Antibody Fv substitutions against an Acinetobacter specificity-domain protein

The target was the type I restriction modification DNA specificity domain-containing protein from Acinetobacter.

Target sequence: MTKHWIGYHNVNKTKMSYRALPESVLYTNANGNPHAGDIVWVIEGVGNKSPKLYRLVDCFIVETMDTVIPLQFKGMKKRIIAKRSLMLPNLPINIEDLADKKLLEPLKQYLNTSPGMTGTTDKLPALEILLKMSSSTLD

Starting Fv, with its heavy (H:) and light (L:) chains each numbered sequentially: VH: EVTLKESGPALVKPTQTLTLTCTFSGFSLSEPGIGVGWIRQPPGKALEWLANINNNDRKDYNPSLKNRLTISKDTSKNQVVLTMTNMDPVDTATYYCARITRRGMDVWGQGTMVTVSS VL: DIQMTQSPSSLSASVGDRVTITCLASEDVYNVLAWYQQKPGKAPKLLIYAASNLHSGVPSRFSGSGSGTDYTLTISSLQPEDFATYYCQQGEYYPVTFGGGTKVEIK

The predicted pose of the binder on its target:
Amino acid sequence: MTKHWIGYHNVNKTKMSYRALPESVLYTNANGNPHAGDIVWVIEGVGNKSPKLYRLVDCFIVETMDTVIPLQFKGMKKRIIAKRSLMLPNLPINIEDLADKKLLEPLKQYLNTSPGMTGTTDKLPALEILLKMSSSTLD
Amino acid sequence: EVTLKESGPALVKPTQTLTLTCTFSGFSLSEPGIGVGWIRQPPGKALEWLANINNNDRKDYNPSLKNRLTISKDTSKNQVVLTMTNMDPVDTATYYCARITRRGMDVWGQGTMVTVSS
Amino acid sequence: DIQMTQSPSSLSASVGDRVTITCLASEDVYNVLAWYQQKPGKAPKLLIYAASNLHSGVPSRFSGSGSGTDYTLTISSLQPEDFATYYCQQGEYYPVTFGGGTKVEIK
């Protein structure tokens, strides 16, 4: 069974948006170790003020993981490399666009703590709806 | 080879609804990470983004044109359709469709000129 | 909305010149910045994505740089086919917005 993971891209630390990366990849200090074929959901927060603008910015299938860290990401410990992305070209999805705020609560709790790489069981319903919010964008 | 082509009327009267069709080949909107967008350019002016649609049927619209735009797709025909209501002479522009990937709007159609006048 | 201000609005240059075009965003766009080339009567073509990455098939004389609010397109040695209008575009925030363009003309 495919395992789902959530990870955080730190814009303030990297000084660049996740979507400015030329490929789907996550650089992280988090302890989780996704396997090939697993799914990684990437959230980022933008802005210097609380609360940050939190956005779903990628959903990708894992190819592999290594420790090759470019200079602009020094301080990160590992790189999770995508086989392919499941999202349209990084146009971000604001998590607050989710109408059902009860489904959003586990994701907000993750973001209100020191977010790491973790399993997504209680967050997956919100993430899947956010990815598929296409027919209601006019509302 | 990836191509896109815009089709629709060259002349529209004020208040009428414009319907534009983007017909493409060399890719499918059933592919993950692929979208199609619409951009317009008034004569001698800058580009203005209108709307996007992706493989998962996610739609995004320029909020300055909200309530006037509708985007849809027919994946079996390799088509994306844009409808814009209540046309006005200020909407006179060349209308482009473009493929959207992670790298942006990487292939554009040739554009179609739409003039709005009495 | 994020305003994208290009300068200069036009410039004249000779073949072989180094040309620099700037794009200022009204807020940090965190390198989610593209550059397009448009020749008269033609659709735009993507040159640079994510501030500094060359799109497939784009000559290496084109380069992009910058961060934060300040971005630059450089043509290291201008060629006759480079006379065109250049646009920057940010994709960090909705709505996606373009700069006003920079027309590069032969001197």

All structures and outcomes described here were computed, and none rests on a binding measurement.

1. The first trial changed H:Arg102 to Ser in CDR-H3 of the starting design. The arginine had formed a salt bridge with target Asp58, packed against Glu23, and hydrogen-bonded to Ser24 and the backbone of Leu21 and Glu23. Predicted affinity decreased sharply, and the starting design remained the current lead. The variant could not be placed reliably on the target, but a short, neutral serine probably could not span these polar partners.

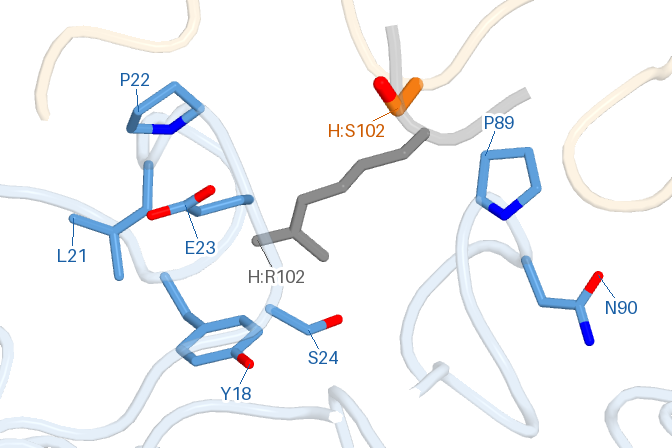
H:Arg102 to Ser, with the old side chain in gray, the new one in orange, and target residues including Leu21, Glu23 and Ser24 in blue. Only one of the repeated predictions is pictured each time, with dashes for its possible hydrogen bonds; the text counts only contacts that most of the models share.

2. The substitution H:Arg102 to Trp put a large aromatic ring in place of the same salt bridge and hydrogen bonds. It was predicted to diminish binding greatly and was discarded. Again no dependable binding geometry emerged, and the result suggested that size could not replace the charge and hydrogen-bond donors of arginine.

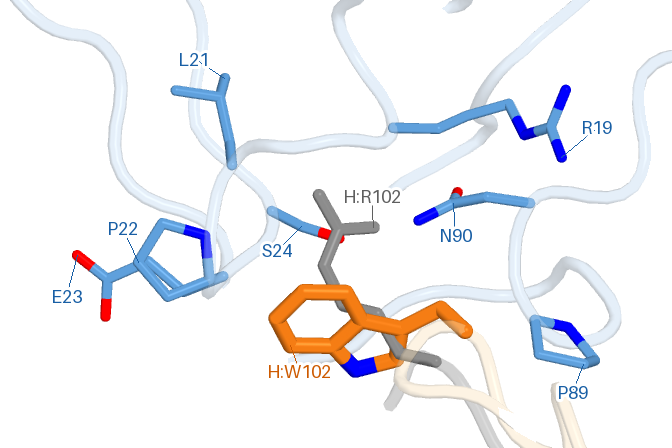
H:Arg102 to Trp, laid onto the earlier design's pose, with target Arg19, Leu21, Glu23 and Ser24.

3. In CDR-H1, H:Gly33 to Met added a side chain where glycine had only grazed target Ser85 and Leu88. The modelled interface deteriorated, so glycine stayed. Methionine packed against both residues, leaving the loss unexplained by contacts. The loop may have depended on the backbone freedom of glycine.

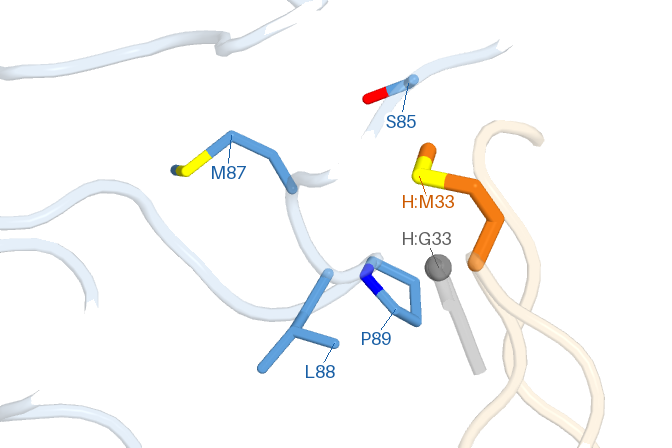
H:Gly33 to Met beside target Ser85, Met87, Leu88 and Pro89.

4. The next trial changed L:Val32 to Asn in CDR-L1, where valine had rested against target Arg19 and Ala20. A large decrease in predicted affinity followed, and the substitution was dropped. The variant's placement was uncertain, although a polar amide plausibly suited this close packing less well than a compact, nonpolar side chain.

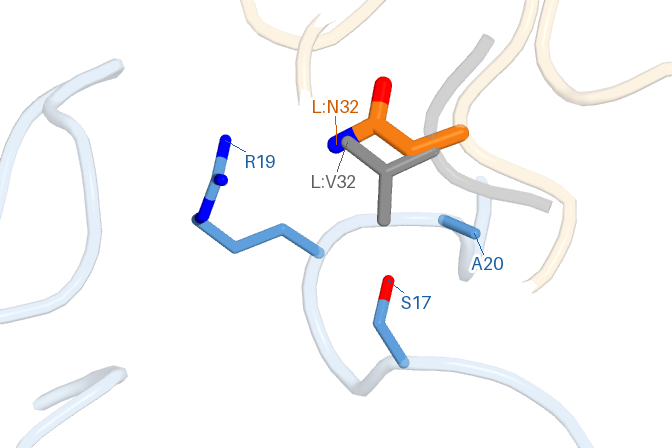
L:Val32 to Asn with target Ser17, Arg19 and Ala20.

5. In the same loop, L:Tyr30 to Leu replaced a residue that lay against target Val11, Met16, Ser17 and Val46 and shared a backbone hydrogen bond with Ser17. Predicted affinity decreased, and tyrosine was retained. Leucine preserved all these contacts except that with Val46, while H:Asn56 newly met target Ser135. The longer aromatic side chain probably covered this largely nonpolar patch more completely.

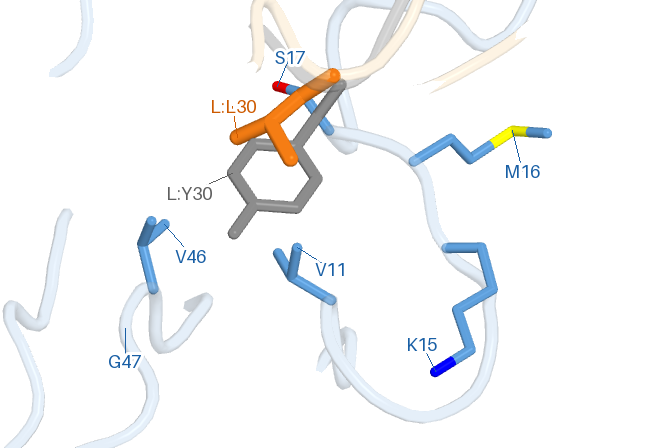
L:Tyr30 to Leu among target Val11, Met16, Ser17 and Val46.

6. The substitution H:Pro32 to Asp altered a CDR-H1 residue that had packed against target Leu86. The modelled interface improved, and the variant became the current lead. Aspartate only brushed target Arg84, but elsewhere H:Asn54 hydrogen-bonded to target Asn90, H:Arg58 packed against that residue, and L:Tyr30 bonded to the backbone of target Gly47. A negative charge near Arg84 may have helped, as later models showed a salt bridge there, though an adjustment of the wider interface could also have contributed.

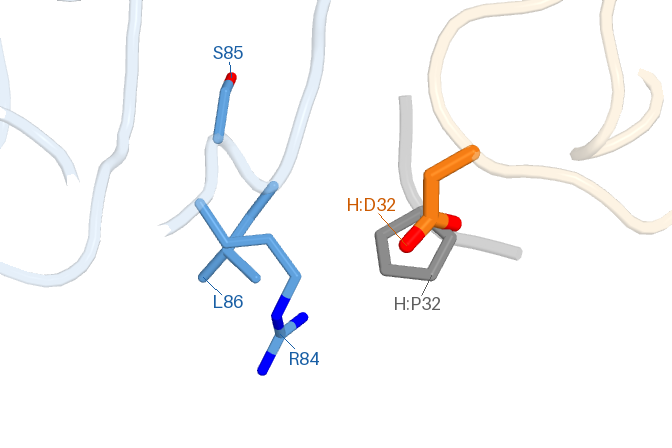
H:Pro32 to Asp near target Arg84, Ser85 and Leu86.

7. In CDR-L3, L:Glu92 to Met removed a carboxylate that hydrogen-bonded to target Ser17 and formed a salt bridge with Arg55, while lying close to the similarly charged Glu44. The substitution was predicted to boost binding and was carried forward. Methionine packed against target Ser17, Val46 and Arg55 and kept the position's backbone hydrogen bond to Arg55. The heavy chain gained contacts with target Leu91, Met133 and Ser135, while a few others lapsed, including the bond from L:Tyr30 to target Gly47. Reduced repulsion and added nonpolar packing probably outweighed the lost salt bridge.

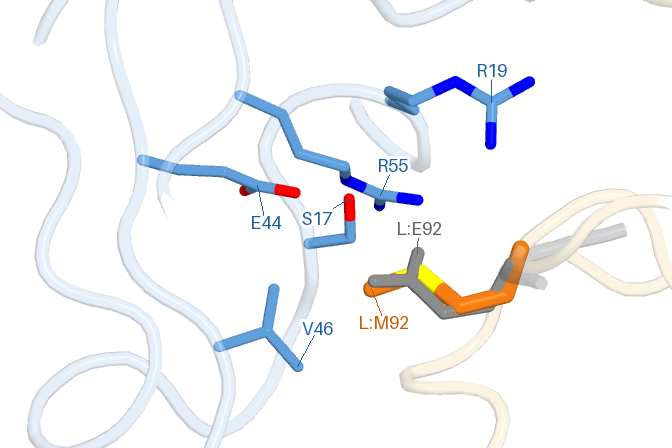
L:Glu92 to Met with target Ser17, Glu44, Val46 and Arg55.

8. The substitution L:Met92 to Trp enlarged the side chain lying against target Ser17, Val46 and Arg55. Predicted affinity was essentially unchanged, so methionine stayed in the current lead. Tryptophan maintained those contacts and the backbone hydrogen bond, and also reached target Glu44. The site appeared to accept either uncharged, hydrophobic residue without rewarding extra bulk.

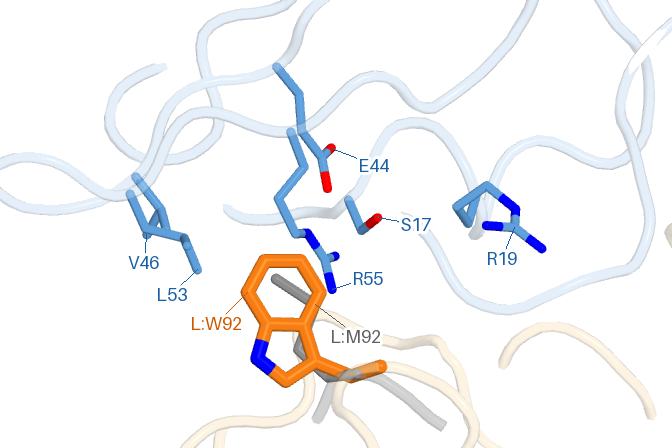
L:Met92 to Trp beside target Ser17, Glu44, Val46 and Arg55.

9. This trial combined H:Asp32 to Pro, L:Asn31 to Phe and L:Met92 to Glu. In the current lead, the aspartate formed a salt bridge with target Arg84, the CDR-L1 asparagine lightly touched target Met16 and Ala20, and the methionine covered target Ser17, Val46 and Arg55. The modelled interface deteriorated, and the set was rejected. Proline returned to target Leu86, phenylalanine packed against Met16, and glutamate regained its polar contacts along with its proximity to Glu44. Undoing two earlier gains was the likeliest cause, but the effect of phenylalanine could not be separated.

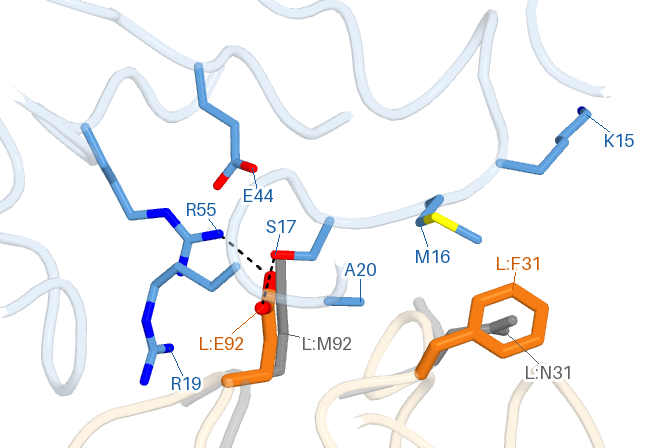
L:Met92 to Glu and L:Asn31 to Phe with target Met16, Ser17, Ala20, Glu44 and Arg55.

10. In CDR-H2, H:Arg58 to Ser shortened a residue that hydrogen-bonded to the backbone of target Leu91 and lay along Ile93 and Met133. This was predicted to diminish binding, and arginine was kept. Serine bonded instead to target Asn90 and the backbone of Ser134 and Ser135, also packing against the latter. H:Asn54 gained contact with target Pro89, while H:Asn56 lost its bond to target Leu86. The new polar contacts apparently did not compensate for the reach and packing of arginine.

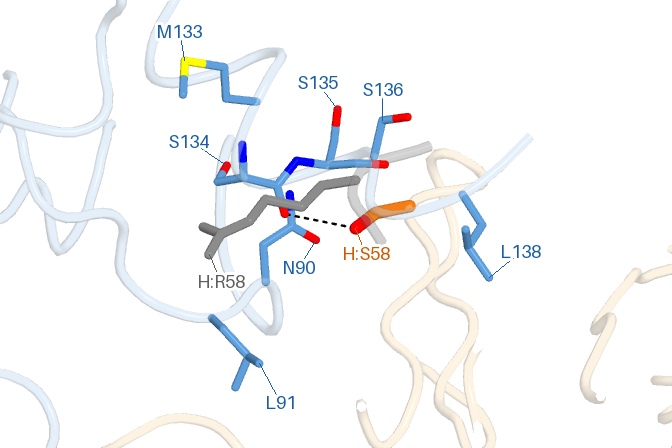
H:Arg58 to Ser near target Asn90, Leu91, Met133, Ser134 and Ser135.

11. The substitution H:Arg102 to Trp was then made in the current lead, where arginine held its original contacts and also engaged target Pro89 and the backbone of Tyr18. Predicted affinity decreased steeply, and the lead was unchanged. Tryptophan packed against target Tyr18, Arg19, Leu21, Glu23, Ser24 and Leu88, but retained only the hydrogen bond to Leu21 and had no salt bridge to Asp58. Among other shifts, H:Arg58 left target Ile93 and Met133. Together with trials 1 and 2, this implied that the site favored a positive, multiply hydrogen-bonding group over broad packing.

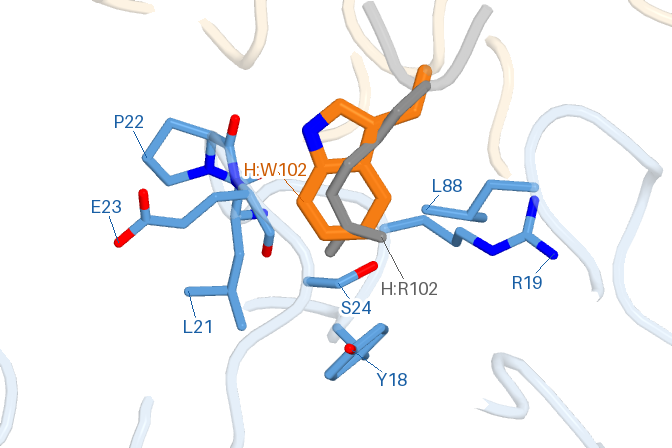
H:Arg102 to Trp among target Tyr18, Arg19, Leu21, Glu23, Ser24 and Leu88.

12. Three substitutions came together: H:Thr101 to Asp in CDR-H3, L:Asn53 to Tyr in CDR-L2 and L:Tyr93 to Trp in CDR-L3. The threonine had skimmed target Leu88 and Asn90, the asparagine had no consistent partner, and the tyrosine had only just reached target Val46, Leu53 and Arg55. Predicted affinity increased, and all three entered the current lead. L:Tyr53 packed against target Pro22 and L:Trp93 against target Val46 and Leu53, whereas H:Asp101 made no persistent contact. H:Asn56 and H:Asp60 lost their respective contacts with target Leu86 and Leu91. Aromatic coverage of nonpolar surface was a plausible explanation, although no substitution was tested alone.

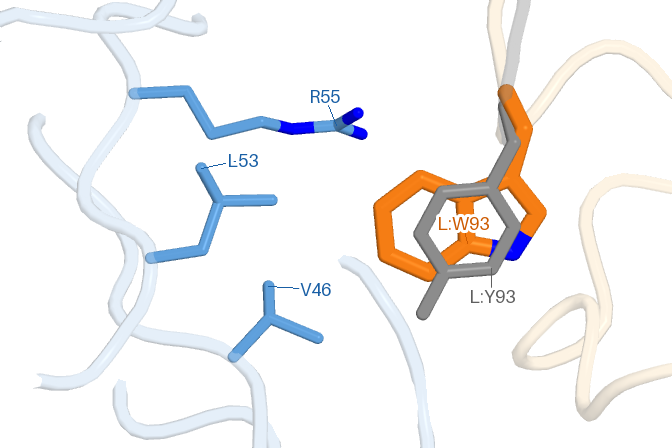
L:Tyr93 to Trp with target Val46, Leu53 and Arg55.

13. The substitution H:Arg58 to Glu reversed the charge of a residue that by then bonded to the backbone of target Leu91 and Met133 and packed against Ile93, Met133 and Ser134. The modelled interface deteriorated markedly, and the variant was set aside. Glutamate hydrogen-bonded to target Asn90 and touched Leu131 instead, and L:Gly91 lost its backbone bond to target Arg19. Like serine, glutamate probably lacked the combination of length and hydrogen-bond donors that suited this stretch of target backbone.

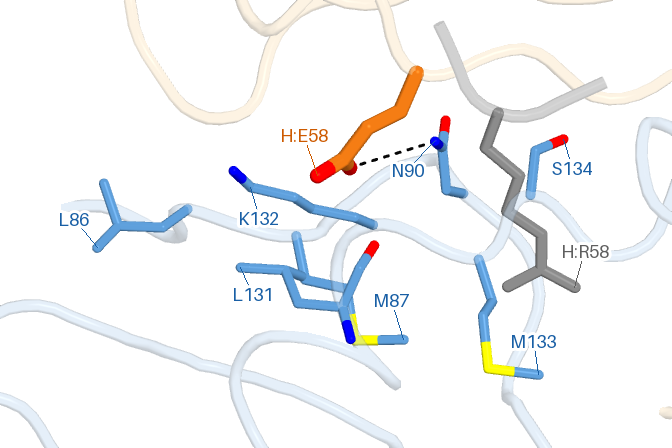
H:Arg58 to Glu beside target Asn90, Leu131, Met133 and Ser134.

14. This trial joined H:Asn56 to Glu and H:Lys59 to Thr in CDR-H2 with L:Tyr49 to Val in the framework. The asparagine had made glancing contact with target Leu86, Leu131 and Lys132, the lysine backbone had bonded to target Ser134, and the tyrosine had rested against target Pro22. The combination was predicted to diminish binding severely and was not adopted. Threonine preserved the backbone bond, but neither glutamate nor valine held a stable contact. H:Asp32 also left target Leu86, and L:Gly91 lost its bond to target Arg19. Removing a ring from Pro22 may have mattered, but the loss could not be assigned to one substitution.

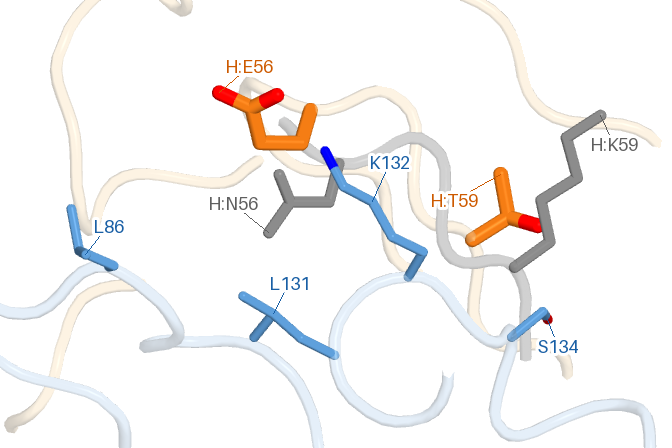
H:Lys59 to Thr and H:Asn56 to Glu with target Leu86, Leu131, Lys132 and Ser134.

15. The substitution H:Tyr61 to Phe removed the hydroxyl from a CDR-H2 ring lying against target Ser136. Predicted affinity stayed about level, and the current lead kept tyrosine. Phenylalanine packed against the same residue and added a backbone hydrogen bond to target Ser135, suggesting that the hydroxyl contributed little.

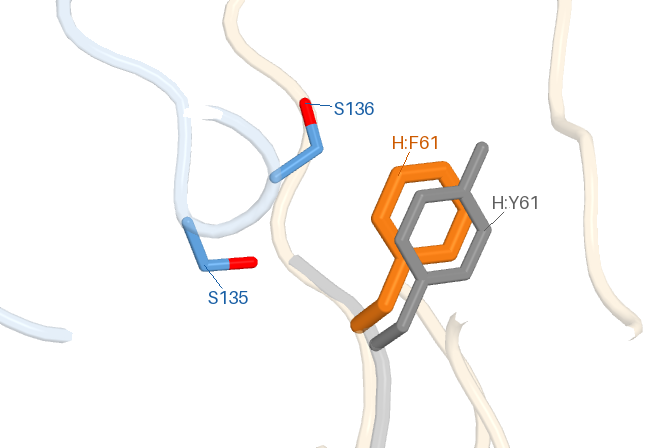
H:Tyr61 to Phe near target Ser135 and Ser136.

The best design overall came from trial 12 and carried H:Pro32 to Asp, H:Thr101 to Asp, L:Asn53 to Tyr, L:Glu92 to Met and L:Tyr93 to Trp. Its interface was modelled with confidence, and its predicted affinity was far above that of the start.

Final sequences: VH: EVTLKESGPALVKPTQTLTLTCTFSGFSLSEDGIGVGWIRQPPGKALEWLANINNNDRKDYNPSLKNRLTISKDTSKNQVVLTMTNMDPVDTATYYCARIDRRGMDVWGQGTMVTVSS VL: DIQMTQSPSSLSASVGDRVTITCLASEDVYNVLAWYQQKPGKAPKLLIYAASYLHSGVPSRFSGSGSGTDYTLTISSLQPEDFATYYCQQGMWYPVTFGGGTKVEIK

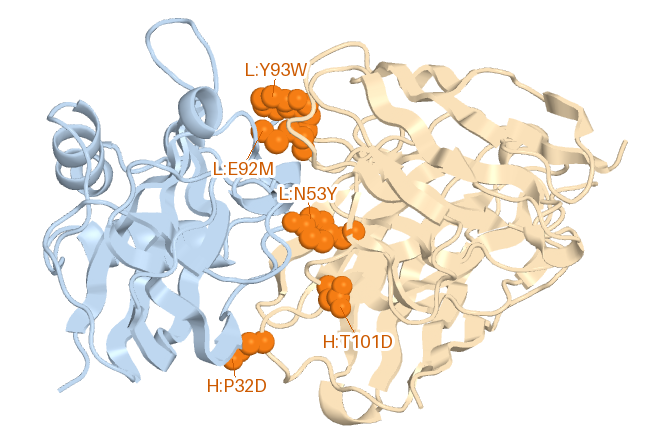
The whole final complex, with the target in pale blue, the binder in pale orange, and side chains that differ from the start as orange spheres.

The predictions favored a binder anchored by two arginines: H:Arg102, which paired with target Asp58 and bonded to the segment from Tyr18 to Ser24, and H:Arg58, which combined packing with hydrogen bonds to the backbone of target Leu91 and Met133. They also preferred aspartate to proline at H:32, near target Arg84, and glycine to methionine at H:33.

From the light chain, the models favored mainly hydrophobic coverage: an aromatic L:Tyr30 across target Val11, Met16 and Val46, a compact L:Val32 against target Arg19, and methionine or tryptophan at L:92. Rings at L:49 and L:53 beside target Pro22, and L:Trp93 beside target Val46 and Leu53, fitted this pattern, although their support came only from combined substitutions. The predictions argued against replacing either arginine, shortening L:Tyr30, making L:32 polar, or placing a negative charge next to target Glu44.